The target was a HEPN domain-containing protein from Oscillatoriophycideae.

Target sequence: MTFNWEDYLTLATELFGESSTSSIQEARFRSAISRAYYAAFNQARIFLESRDKVIIPSVNVHKYVISQFQTSLDNRRHKIGNCLLVLRVYRNQADYDPDIIIKNETCQEALVLARRIILSLDNL

Starting nanobody, numbered sequentially along the chain: QVQLVESGGGLVQAGGSLRLSCAASGRLFKYFAMGWFRQAPGKEREFVAAIESDPDNTYYADSVKGRFTISRDNAKNTVYLQMNSLKPEDTAVYYCAAKPDIDDFLEEERAYFYWGQGTQVTVSS

Folding the sequences together gives this model.
Amino acid sequence: MTFNWEDYLTLATELFGESSTSSIQEARFRSAISRAYYAAFNQARIFLESRDKVIIPSVNVHKYVISQFQTSLDNRRHKIGNCLLVLRVYRNQADYDPDIIIKNETCQEALVLARRIILSLDNL
Amino acid sequence: QVQLVESGGGLVQAGGSLRLSCAASGRLFKYFAMGWFRQAPGKEREFVAAIESDPDNTYYADSVKGRFTISRDNAKNTVYLQMNSLKPEDTAVYYCAAKPDIDDFLEEERAYFYWGQGTQVTVSS
């Protein structure tokens, strides 16, 4: 049985849905953004491996996956790559920047963006 | 995150021209699709124009085609709306908005994540 990376987006949605009353509200937002990114990233990685037959290198995997979409001549793939990069910036802020304030609105945007990336991949 | 500030609104006579600007913050501006919406008193906010991250891809409401031109300058993080041949019907608060450039929902208000505070355009007869 293979892990379904979309379950990370489900988890992110649950973390977001309960955060308004939590004593660790920002930690829940930051975790949700991180899981939303990994859901979209891993779906994009699987797309490259299964449909494009790309061999993903063992280093700089995030940059490689994003660049494969960003440099495509297919406009839809190009947009997916750009949006993965945006979502990765949000993940880096959430995971590593203790001084940035992560608001409800920012978390919601990350969840919506991840969902749209996954849907866009499905329609290719 | 993107912060948006509109400018360039004002009072103008019918037949005149006005150029709205929308200053965006952040290094991610170039990856966003941008839109202009407007809301007249007592009416719902409506789509005016949109531009993809690729400046050559523009979209217009039927009511403004041929009169309005949307453009962007990614080096200045700015979106423009050139409004020519203005009519009293164009009187509204104009809002700049941003969304990730990933789908074809450029005319859908709900697809936009970031919004400016709006700038008033008044066209006198």
């Amino acid at each position: 049985m293979t892990f379904n990376w979309e379950d990370y987006l489900t988890l992110a949605t649950e973390l977001f849905g309960e955060s308004s009353t939590s004593s660790i509200q920002e930690a829940r937002f930051r975790s949700a953004i991180s899981r939303a990114y990994y859901a979209a990233f891993n779906q994009a990685r699987i797309f490259l491996e299964s449909r494009d037959k790309v061999i993903i290198p063992s280093v700089n995997v995030h940059k490689y996956v994003i660049s494969q979409f960003q440099t495509s001549l297919d406009n839809r793939r190009h947009k997916i790559g750009n949006c993965l990069l945006v979502l990765r910036v949000y993940r880096n802020q959430a995971d590593y920047d203790p001084d940035i304030i992560i608001k409800n609105e920012t978390c919601q945007e990350a969840l919506v963006l991840a969902r749209r990336i996954i849907l866009s991949l499905d329609n290719l | 995150q993107v912060q948006l500030v509109e400018s360039g609104g004002g009072l103008v006579q019918a037949g005149g021209s006005l150029r709205l600007s929308c200053a965006a913050s952040g290094r991610l501006f170039k990856y966003f699709a941008m839109g202009w919406f407007r809301q007249a008193p007592g009416k719902e906010r409506e789509f005016v124009a949109a531009i993809e991250s690729d400046p050559d891809n523009t979209y217009y409401a039927d009511s403004v085609k041929g009169r309005f031109t949307i453009s962007r300058d990614n080096a200045k993080n700015t979106v423009y709306l050139q409004m020519n041949s203005l009519k009293p019907e164009d009187t509204a608060v104009y809002y700049c908005a941003a969304k990730p450039d990933i789908d074809d929902f450029l005319e859908e208000e709900r697809a936009y994540f970031y919004w400016g505070q709006g700038t008033q355009v008044t066209v006198s007869s």

Every structure and outcome below reflects how a prediction model saw the interface, and none was measured in a lab.

The first mutant changed L to R at position 28, in CDR1, and was predicted to diminish binding sharply. The leucine had rested on the target's V86 and V89, and with arginine no reliable pose emerged. A charged group was probably a poor match for these two nonpolar side chains.

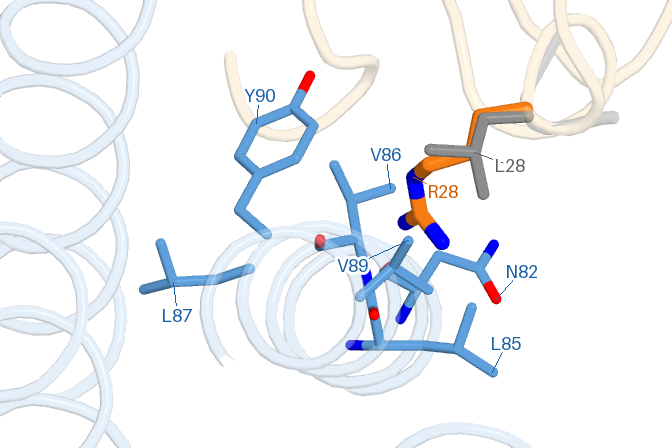
L to R at position 28, laid onto the earlier pose near target V86, V89 and Y90, with the old side chain gray, the new one orange and target residues blue. In every panel, a dashed line is a polar contact in that particular model; the description keeps to bonds found in a majority of the models.

Changing Y to H at position 31, also in CDR1, came out far behind in the prediction. The tyrosine had lain against target N82, L85 and V86, whereas the mutant could not be placed with confidence. The smaller, more polar histidine ring may have covered that patch less well.

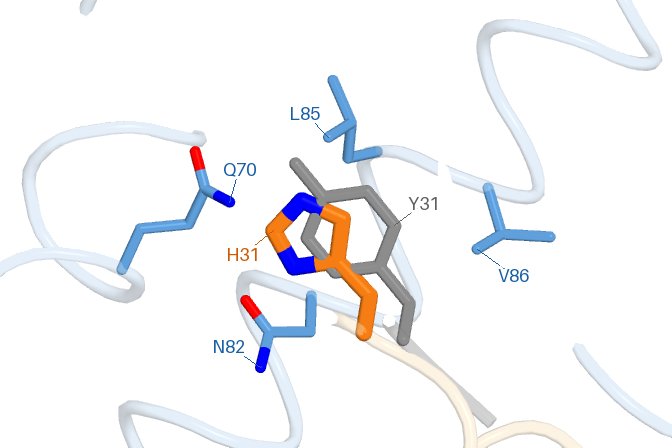
Y to H at position 31, with target Q70, N82, L85 and V86.

With E to L at position 52, in CDR2, the modelled interface deteriorated. The glutamate had formed a salt bridge with target K79. Leucine had no charge to offer the lysine, which may explain why the pose became uncertain.

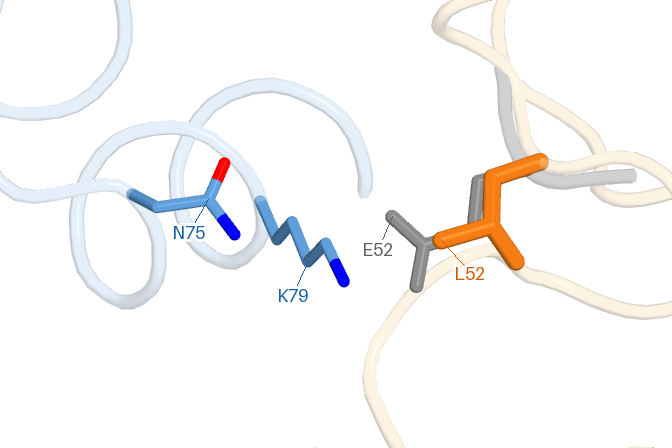
E to L at position 52, with target N75 and K79.

Two CDR3 mutations together, F to Q at position 113 and Y to L at position 114, were predicted to impair binding severely. Binder F113 had packed against target E109 and V112, while Y114 had touched E109 and hydrogen-bonded to it and to Y90. The mutant lacked both rings and the hydroxyl and had no dependable pose, but the effects of the two mutations could not be separated.

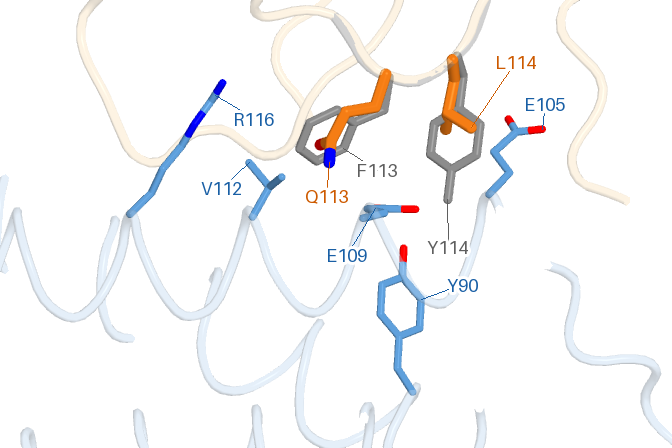
F to Q at position 113 and Y to L at position 114, laid onto the earlier pose near target Y90, E109 and V112.

The next mutant combined F to Y at position 32, in CDR1, with I to L at position 102, in CDR3, and came out ahead in the prediction. Like the phenylalanine, Y32 touched target V86, but it also packed against E109 and formed hydrogen bonds with Y90 and E109. L102 kept the isoleucine's contacts with target I80, C83, R116 and I117, and exchanged S120 for K79. Elsewhere, binder P100 reached target E109, and binder Q1 hydrogen-bonded to the backbone of target I101. The added hydroxyl was a plausible contributor, though neither mutation was tested alone. Both were carried forward in what became the best design so far.

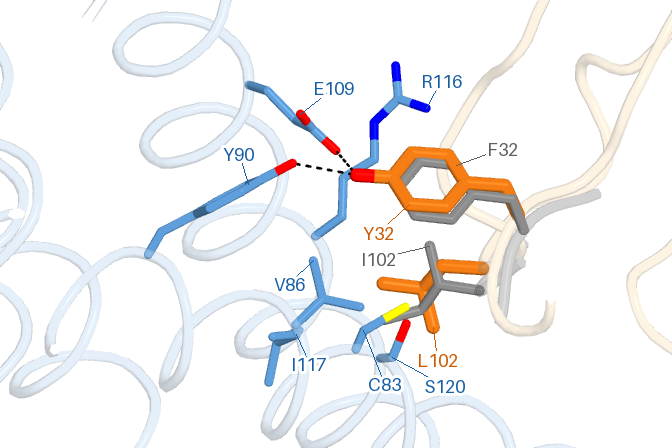
F to Y at position 32 and I to L at position 102, with target C83, V86, Y90, E109, R116 and I117.

On that design, P to V at position 100, in CDR3, was predicted to impair binding. Valine kept the proline's contact with target L113 but touched C83 in place of E109. Binder F105 gained a contact with target R116, and binder Y32 lost its contact with V86. Proline restricts the backbone, so it may have held the loop in a more suitable shape.

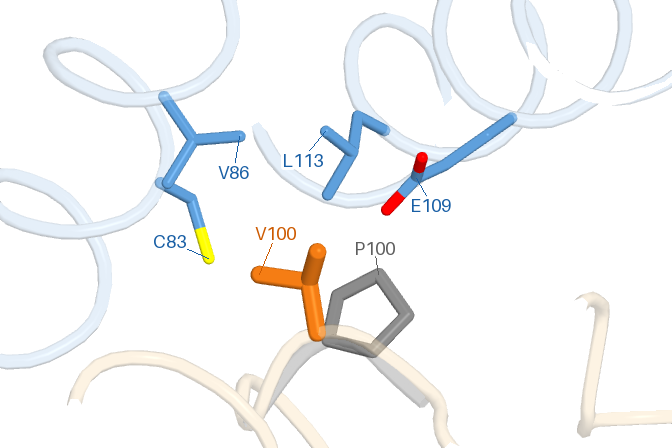
P to V at position 100, with target C83, V86, E109 and L113.

L to R at position 28, now made on the best design so far, came out far behind again in the prediction. Here the leucine had touched target Y90 as well as V86 and V89, and arginine once more left the pose unresolved. The repeat supported a preference for a nonpolar side chain at this spot.

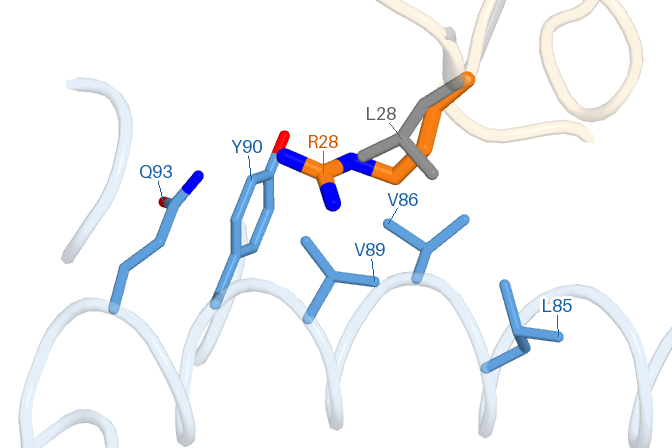
L to R at position 28, laid onto the earlier pose near target V86, V89, Y90 and Q93.

Pairing E to Q at position 107 with F to L at position 113, both in CDR3, left predicted binding about the same. Position 107 had no consistent target contact with either residue. At position 113, leucine still touched target E109 but no longer V112. The contacts of binder Q1 with target I101, Y32 with V86 and P100 with E109 also disappeared, apparently at little net cost. Neither mutation was kept.

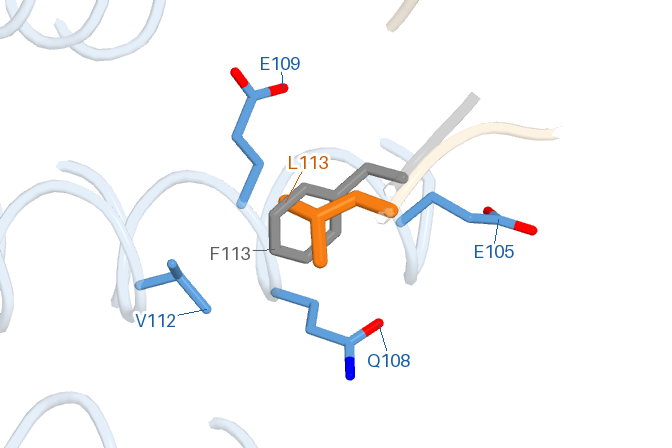
F to L at position 113, with target E105, Q108, E109 and V112.

When Y was changed to T at position 31, the modelled interface deteriorated greatly. No trustworthy pose remained. The short, branched threonine probably could not span target N82, L85 and V86 as the tyrosine ring had.

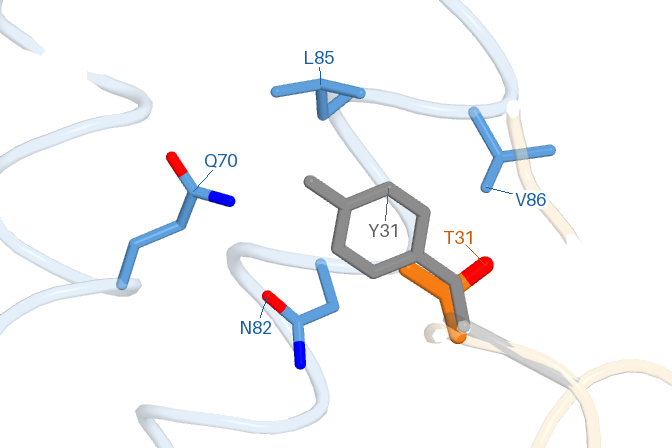
Y to T at position 31, laid onto the earlier pose near target Q70, N82, L85 and V86.

Y to L at position 114, this time alone, was predicted to diminish binding. The tyrosine had packed against target E105 and E109 and hydrogen-bonded to E109, while leucine only grazed E109. Binder Q1 moved its hydrogen bond from target I101 to T106, and binder P100 lost touch with E109. A likely reason for the decline was that a leucine side chain cannot donate a hydrogen bond to the glutamate.

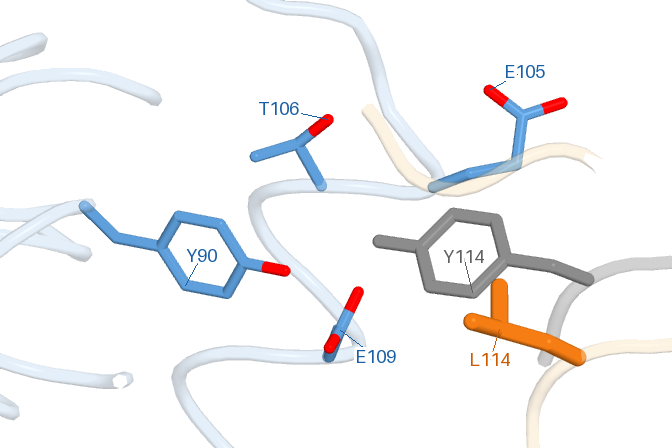
Y to L at position 114, with target Y90, E105, T106 and E109.

A mutant with Y to L at position 32 and D to S at position 101, in CDR3, fell far behind in the prediction. Binder Y32 had touched target V86 and hydrogen-bonded to Y90 and E109, and binder D101 had packed against K79 and formed a salt bridge with it. The mutant had no credible pose. Losing the ring, the charge or both could have been responsible.

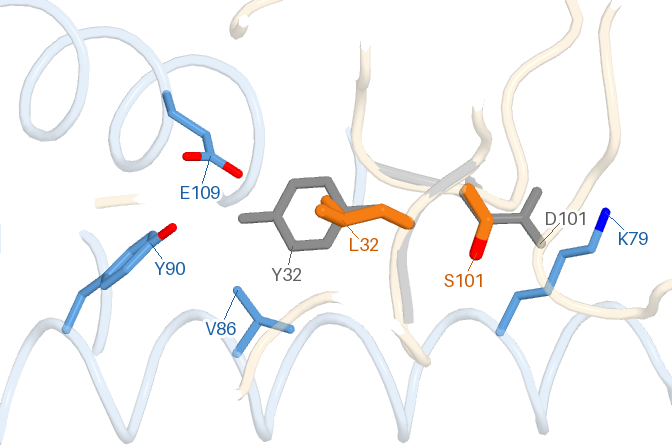
Y to L at position 32 and D to S at position 101, laid onto the earlier pose near target K79, V86, Y90 and E109.

Y to E at position 31 was predicted to impair binding greatly. It replaced the ring on target N82, L85 and V86 with a charged group, and the binder could not be positioned reliably. Together with histidine and threonine, this suggested that the patch preferred a large, mostly nonpolar surface.

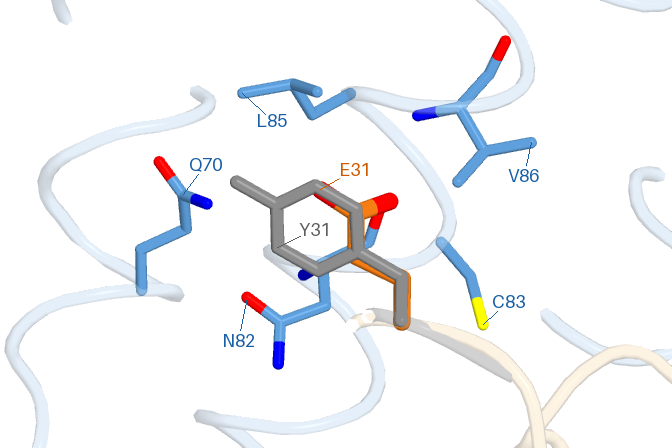
Y to E at position 31, laid onto the earlier pose near target N82, C83, L85 and V86.

With Y to G at position 32, the modelled interface deteriorated severely. Glycine left no side chain to meet target V86, Y90 or E109, and no pose was well supported. It may also have made CDR1 more flexible.

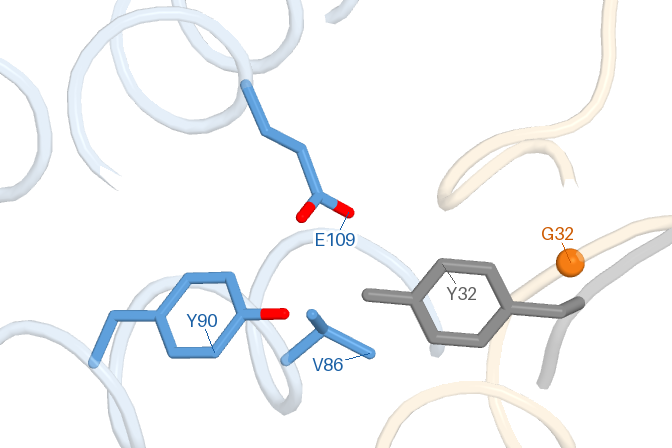
Y to G at position 32, laid onto the earlier pose near target V86, Y90 and E109.

Y to W at position 32 came out far behind in the prediction. Tryptophan merely brushed target V86 and Y90 and made none of the tyrosine's hydrogen bonds. Binder Q1 also lost its bond to target I101, and P100 its contact with E109. Being aromatic was apparently not enough, and the site seemed to suit a ring the size of phenylalanine or tyrosine.

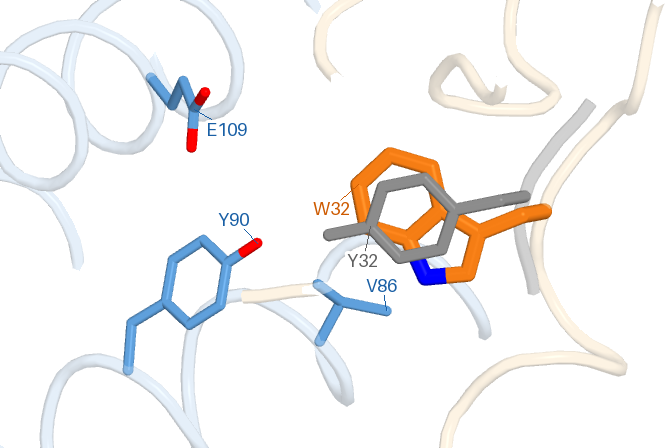
Y to W at position 32, with target V86, Y90 and E109.

K to V at position 99, in CDR3, was predicted to boost binding. The lysine had placed its positive charge near the equally positive target R116, whereas the neutral valine hardly touched it. The salt bridge to R116 passed from binder D103 to D104, and binder Y32 stopped packing against V86 and E109. Since valine added so little contact, relief of charge repulsion was the likely benefit. The mutation was kept in the new best design so far.

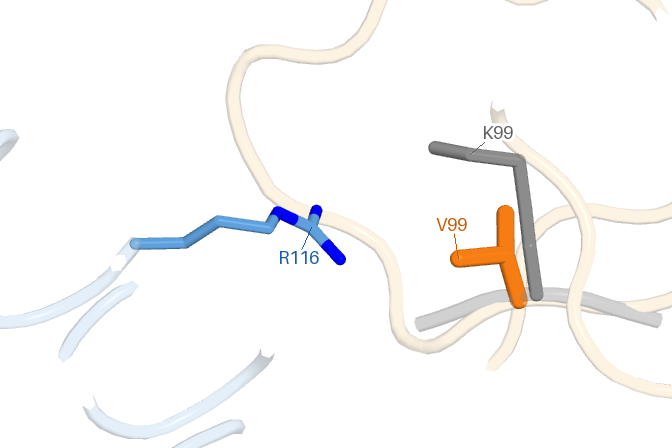
K to V at position 99, with target R116.

With Y to H at position 114, the modelled interface improved. Histidine kept the hydrogen bond to target E109, though not the tyrosine's packing against it. Nearby, the backbone of binder A111 hydrogen-bonded to target R116, and binder F113 gained contacts with target L113 and R116, while binder Y32 lost its hydrogen bond to E109. The smaller ring may have let CDR3 settle closer while still supplying the donor that leucine lacked. This mutant became the best design so far.

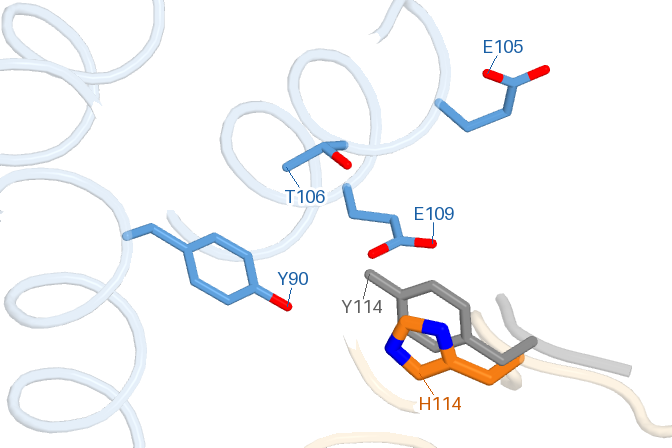
Y to H at position 114, with target Y90, E105, T106 and E109.

F to L at position 113, on its own, made no clear difference to predicted binding. Leucine kept the phenylalanine's contacts with target E109 and V112 but not those with L113 and R116, and binder H114 gained packing against E109. As in the earlier pair, a smaller nonpolar side chain seemed sufficient here. The phenylalanine was retained.

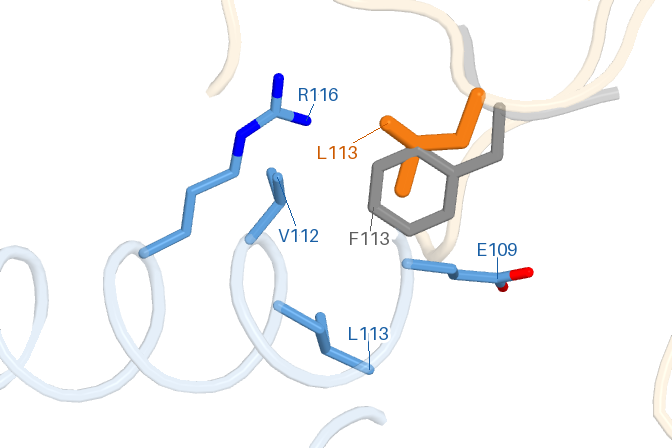
F to L at position 113, with target E109, V112, L113 and R116.

The best design overall carried F to Y at position 32, K to V at position 99, I to L at position 102 and Y to H at position 114. It came out far ahead of the starting nanobody in the prediction, with a confidently modelled interface.

Final sequence: QVQLVESGGGLVQAGGSLRLSCAASGRLFKYYAMGWFRQAPGKEREFVAAIESDPDNTYYADSVKGRFTISRDNAKNTVYLQMNSLKPEDTAVYYCAAVPDLDDFLEEERAYFHWGQGTQVTVSS

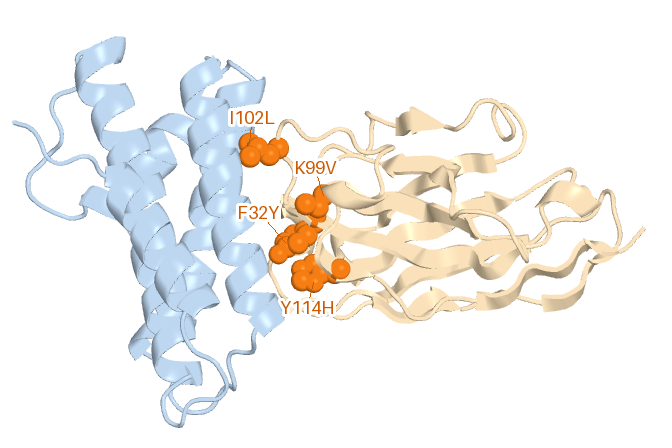
The whole final complex, with the target pale blue, the binder pale orange and the side chains that differ from the start as orange spheres.

Against this helical site, the predictions favored nonpolar cover from CDR1: a leucine at binder position 28 on target V86 and V89, and a tyrosine at 31 on N82, L85 and V86. Position 32 suited a ring of tyrosine's size beside V86, although its hydrogen bonds did not persist in the final model. In CDR3, they favored proline at 100 against target L113 and accommodated an aliphatic side chain at 102 among I80, C83 and I117. Either phenylalanine or leucine served at 113.

Around that core, the predictions favored complementary polar groups. Binder E52 and D101 paired with target K79, and D104 with R116, though of these only E52 was tested alone. A neutral residue was preferred at 99, and a hydrogen bond donor at 114 facing target E109, with histidine the best of those tried. The changes to avoid were arginine at 28, smaller polar or charged residues at 31, glycine or tryptophan at 32, valine at 100, leucine at 114, loss of the acid at 52 and a positive charge beside target R116.